# Substitutions in a minibinder against a PTS EIIA type-2 domain

An isoleucine on a loop, flanked by two glycines, marks the binding site on this target, a PTS EIIA type-2 domain-containing protein. Nearby lies a helical stretch rich in leucine, alanine and glycine. All structures and binding outcomes described here are computed, and none has been measured in an experiment.

Target sequence: MQEINLEQVLDEEIMGVQLPGNSKEDTIHYLAKLLLDKGYIKEIDGFVKDIYYRESLGKTGIGNFIAIPHGQSESVITNGIAIGEFKNEIPWETLDEKPVRIVCLFCVKAGDGGENEHLRMLAALAGKLGNDEVVAQLLNAKNVSEMKKAFL

The binder has 63 residues and meets the site mainly through its first two helices.

Starting design: DADEERLNEAKELITNLIRKIRESNPDLSDAEIQRAINFGIKAIAIVLGGELAVKFLAWAAKQ

The predicted pose of the binder on its target:
Amino acid sequence: MQEINLEQVLDEEIMGVQLPGNSKEDTIHYLAKLLLDKGYIKEIDGFVKDIYYRESLGKTGIGNFIAIPHGQSESVITNGIAIGEFKNEIPWETLDEKPVRIVCLFCVKAGDGGENEHLRMLAALAGKLGNDEVVAQLLNAKNVSEMKKAFL
Amino acid sequence: DADEERLNEAKELITNLIRKIRESNPDLSDAEIQRAINFGIKAIAIVLGGELAVKFLAWAAKQ
């Protein structure tokens, strides 16, 4: 199995700290805009539609203030993870029925192989997100450099 | 088939993740390690979805 190198995969240009927003829609659009501007996706509308389709199939809030929404979409050029820490608690369908503050939005190419790459990226992140000290570092990060370092 | 391949990938990923959590975090208590493992299991199940998530969780519970 090929191991994911988080330092190479995590892109500060699609990260944000202390972000504004009060809703699931705000967070998804904000992070999708980052992905668009950096060339990870080629358009927003289709990508967001594919995210909401996936959201309708089951909860993506894992608990501990973390959500992992994902869009497998023809709009995706490059697999990637946009990560935002939001100033406000965001309502979200979560396993612990609490809101989220940290959103990791995965963009995944349509077709064969994209789902396995998604699993590998998630596993690498989940190894860090399960550590309470890492989550505290994310919630207290003052800039995207500090946010990225919490995963490294 | 494709579903069996995805399930096997998930099993291998969590096995490797458990090893990495233990190796990378010598200062965490056993309880903290188990919480990190359980978080990883839940995250992988969310991505698998549907029947594959059910099969994966059943397998993980036996480990």

Each trial makes one substitution in the running best, which at first is the starting design.

## Trial 1: F39D

Binder F39, on helix 2, nestles among target I62, I66, A126, L129 and G130. What happens when it becomes aspartate?

Predicted affinity falls. The binder can no longer be placed reliably on the target, probably because aspartate removes a broad hydrophobic surface and brings a charge into a nonpolar patch.

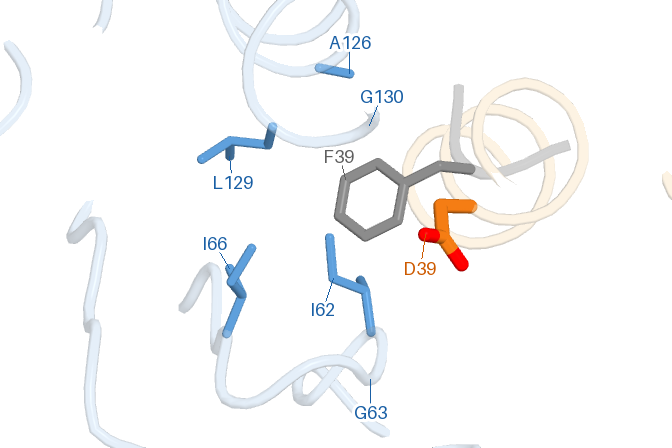
F39D, with the old side chain in gray, the new one in orange, and target residues including I62, I66, A126 and L129 in blue. Throughout, dashed lines are the polar contacts of just the one model drawn; the text goes by what most predictions agree on, which may be fewer bonds.

## Trial 2: R35Y

On binder helix 2, R35 forms a salt bridge with target D132. How does tyrosine compare?

Predicted affinity stays about the same. Tyrosine only grazes target N64, G130 and D132, which suggests that the salt bridge is dispensable. The running best keeps R35.

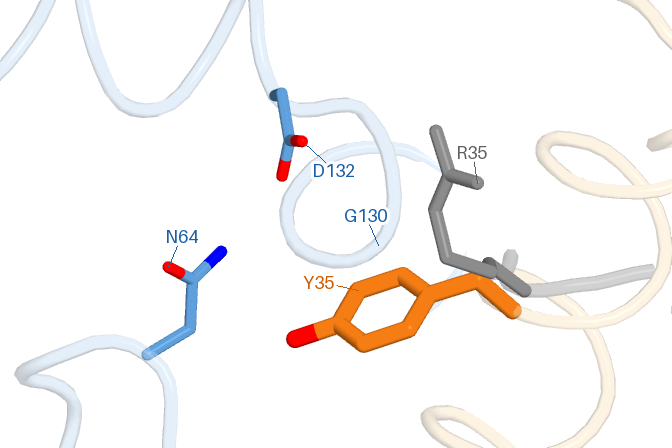
R35Y beside target N64, G130 and D132.

## Trial 3: I44V

Binder I44, on helix 2, brushes target L119 and L122. What does shortening it to valine do?

The prediction hardly moves. Valine makes the same faint contacts, so the missing carbon probably contributes little.

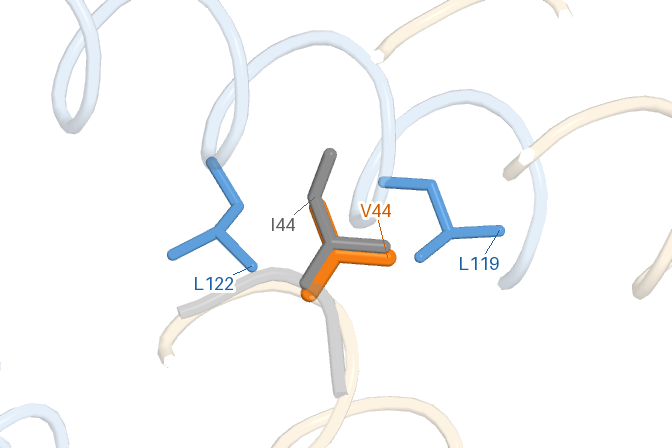
I44V near target L119 and L122.

## Trial 4: A43T

The methyl group of binder A43, on helix 2, rests against target I62 and L122. How does threonine fare there?

It comes out behind in the prediction, and no dependable bound arrangement emerges. The likely reason is that a branched, partly polar side chain fits poorly in a tight hydrophobic space.

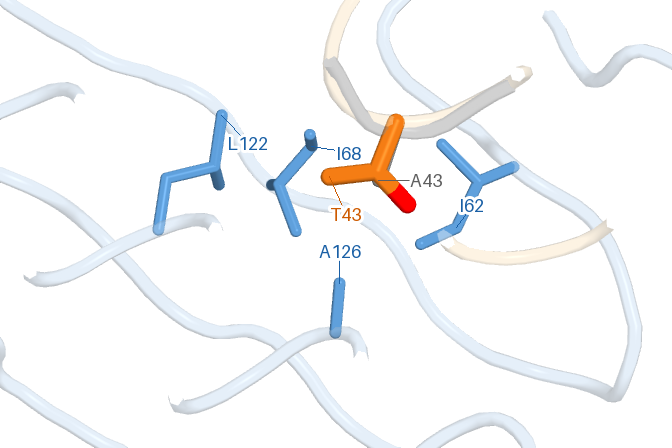
A43T with target I62, I68, L122 and A126.

## Trial 5: I46L

Binder I46, on helix 2, lies against target T60, I62 and I68, and its backbone hydrogen-bonds to target R54. What changes with leucine?

The two designs come out about level in the prediction. Leucine preserves these interactions and also reaches target K59. Either hydrophobic shape seems to suit this loop surface, and the running best retains I46.

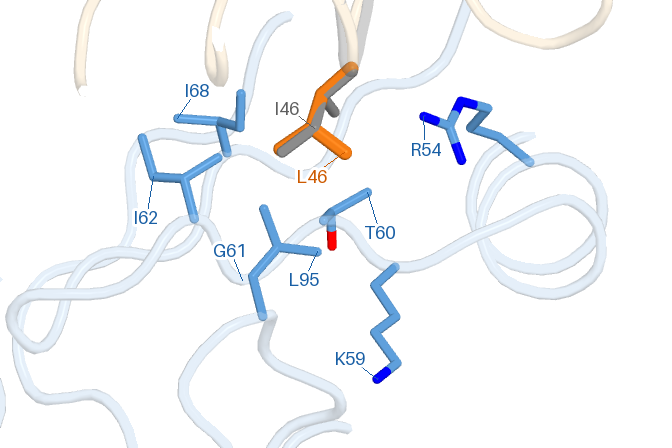
I46L among target residues including R54, K59, T60, I62 and I68.

## Trial 6: A43L

What if binder A43, in contact with target I62 and L122, becomes the larger, wholly nonpolar leucine?

Predicted affinity decreases, and the binder's position becomes uncertain. Since threonine and leucine both do worse than alanine, size is a likelier explanation than polarity alone.

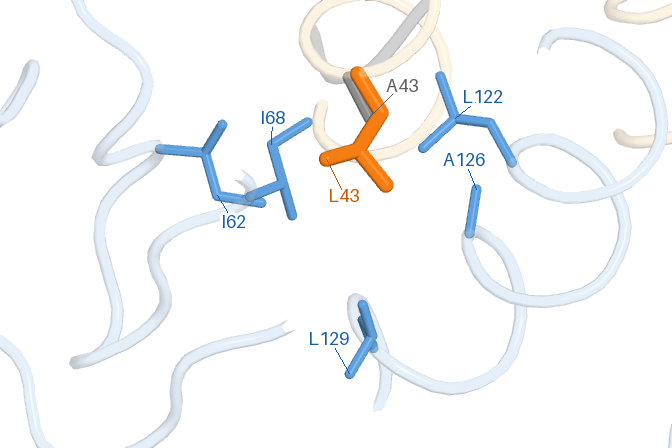
A43L with target I62, I68, L122, A126 and L129.

## Trial 7: G40W

Binder G40, on helix 2, makes only slight contact with target A126. What follows from putting tryptophan here?

This variant comes out behind in the prediction, with no well-defined complex. Glycine probably lets the binder's helix approach the target closely, leaving too little room for an indole ring.

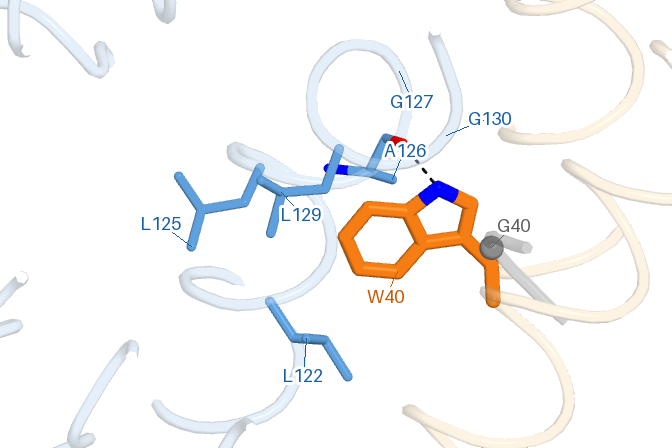
G40W with target A126 and neighbors including L122, L125 and L129.

## Trial 8: R6A

On binder helix 1, R6 lies against target E115 and forms a salt bridge with it. What is the effect of trimming it to alanine?

Predicted affinity is essentially unchanged. Alanine has no lasting contact with the target, while binder E9 gains one with target N116. That gain may compensate, or the salt bridge may simply be worth little. R6 stays in the running best.

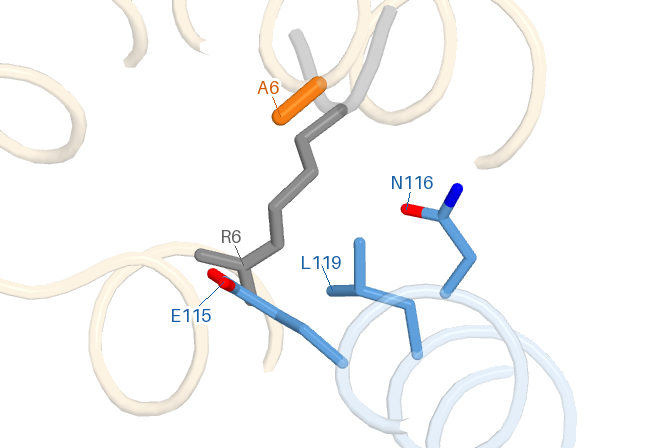
R6A near target E115, N116 and L119.

## Trial 9: L17N

Binder L17, on helix 1, covers target G127. How does the polar asparagine do in its place?

The prediction shows no clear difference. Asparagine hydrogen-bonds to the backbone of target A123, which may offset the lost nonpolar contact. The substitution is not carried forward.

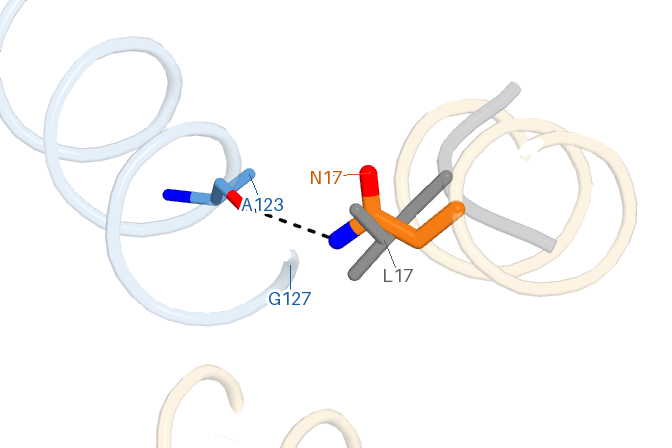
L17N beside target A123 and G127.

## Trial 10: R35V

What happens when binder R35, the salt-bridge partner of target D132, becomes valine?

Predicted affinity falls, and the binder has no reliable placement. Losing the salt bridge cannot alone explain this, because tyrosine loses it too without penalty. Valine's branching near the backbone may suit the helix less well, though the contacts do not settle the matter.

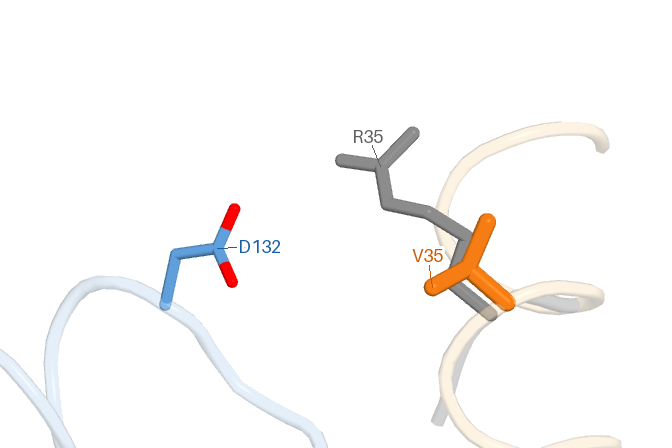
R35V with target D132.

## Trial 11: A36T

Binder A36, on helix 2, sits against target G130. What does threonine do here?

Predicted affinity holds roughly steady. Threonine keeps the contact and adds a hydrogen bond to that glycine's backbone, perhaps just repaying the cost of taking its hydroxyl out of water. The starting design remains the running best.

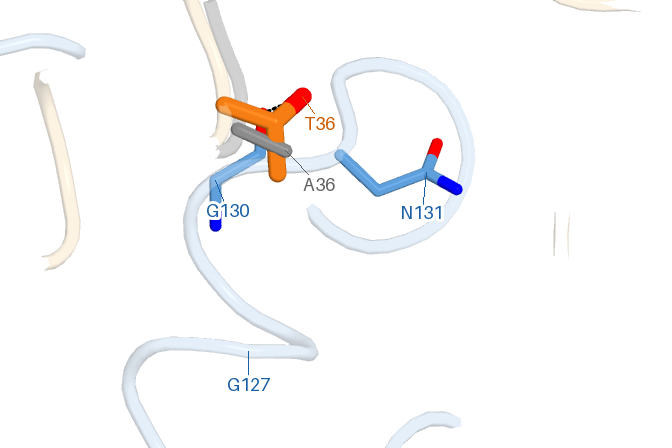
A36T near target G127, G130 and N131.

## Trial 12: R6W

Binder R6 meets target E115 through both close contact and opposite charge. How does tryptophan compare?

It comes out neither ahead nor behind in the prediction. The ring leans on target E115 without a salt bridge. With alanine also tolerated, this position appears undemanding, and R6 is retained.

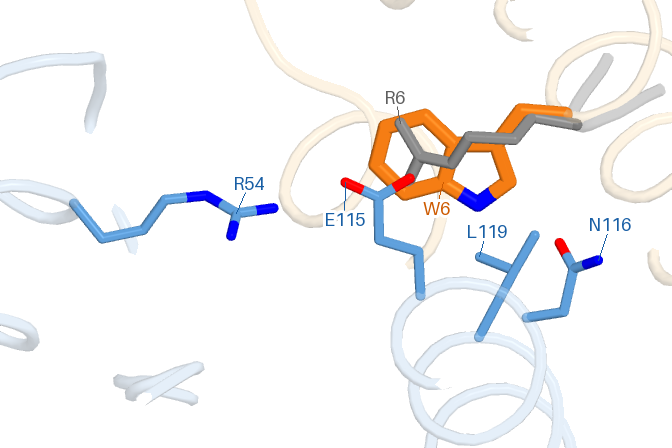
R6W with target R54, E115, N116 and L119.

## Trial 13: A36R

What if binder A36, next to target G130, is replaced by the long, positively charged arginine?

Predicted affinity rises sharply, and this variant becomes the running best. R36 lies against both target G130 and N131, while binder loop residue N25 loses its hydrogen bond to target N131. Arginine shows no salt bridge here, so the gain plausibly comes from reach: it covers surface beyond the target helix that alanine and threonine do not.

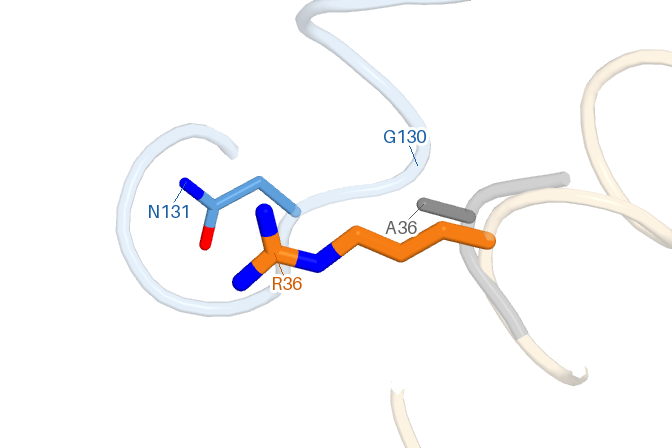
A36R beside target G130 and N131.

## Trial 14: I41K

In the running best, now carrying A36R, I41 on helix 2 has no persistent contact with the target. What does lysine change?

Predicted affinity barely shifts, so I41 stays. Lysine does not engage the target either, which probably explains why such different chemistry matters so little.

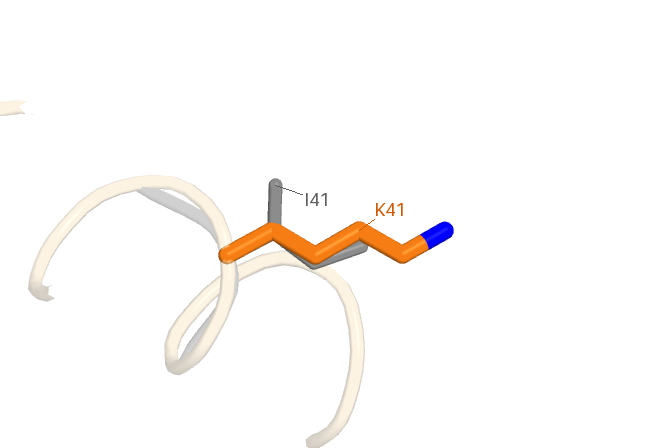
I41K, with no target residue close enough to be drawn.

## Trial 15: I44L

Binder I44 only skims target L119 and L122. How does its isomer leucine fare?

The prediction puts it about even with the running best, which keeps I44. Leucine lightly touches the same residues and target A123. Like valine and isoleucine, it seems too loosely engaged to make a difference.

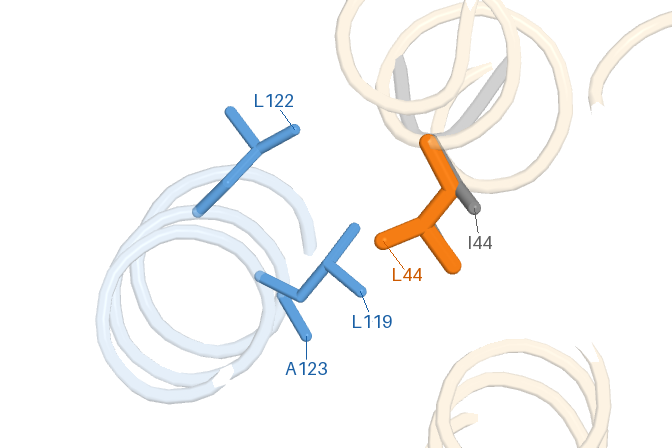
I44L near target L119, L122 and A123.

## Trial 16: E9L

On binder helix 1, E9 forms a salt bridge with target R120. What happens when leucine takes its place?

Predicted affinity increases, and E9L joins A36R in the running best. Leucine gives up the salt bridge but settles against target N116, L119 and R120. Burying nonpolar surface along this target helix is probably worth more than a charge pair that competes with water.

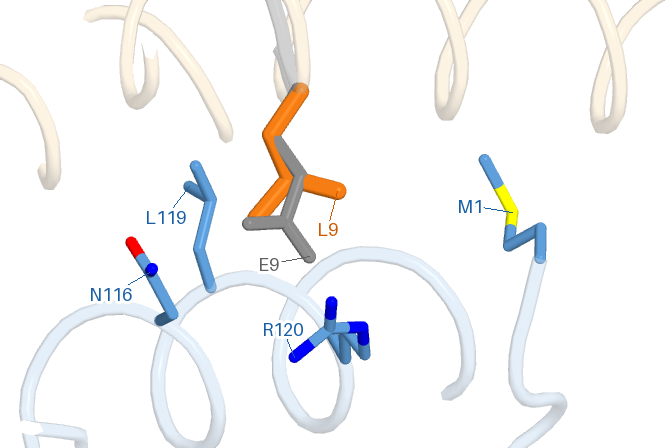
E9L with target M1, N116, L119 and R120.

## The final design: E9L/A36R

The best design of the series is E9L/A36R, which comes out far ahead of the start in the prediction.

Final sequence: DADEERLNLAKELITNLIRKIRESNPDLSDAEIQRRINFGIKAIAIVLGGELAVKFLAWAAKQ

Its interface is modelled with confidence. Binder helix 2 spans the target's I62 loop and the neighboring helical surface. Helix 1 follows that surface and also meets the target's N-terminus, where binder E12, L13 and N16 touch target M1 and binder K20 forms a salt bridge with target E3.

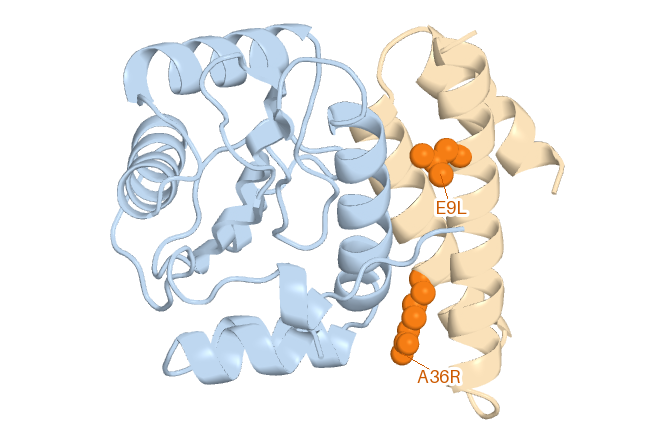
The whole final complex, with the target in pale blue, the binder in pale orange and the E9L/A36R side chains as orange spheres.

## What this target wants from a binder

The predictions favor a close hydrophobic fit along binder helix 2. This means a large nonpolar residue such as F39 against target I62, I66 and L129, small residues at binder positions 40 and 43, and isoleucine or leucine at 46. Binder L13 and V47 add nonpolar contact around target L119, although neither is varied here.

Around this core, the predictions favor arginine at binder position 36, reaching target G130 and N131, and leucine at binder position 9, against target N116, L119 and R120. Binder positions 6, 17, 41 and 44 tolerate the substitutions tried.

They disfavor aspartate at binder position 39, added bulk at 40 or 43, and valine at 35. Across these variants, predicted affinity appears to depend more on how side chains fit the surface than on any single salt bridge or hydrogen bond.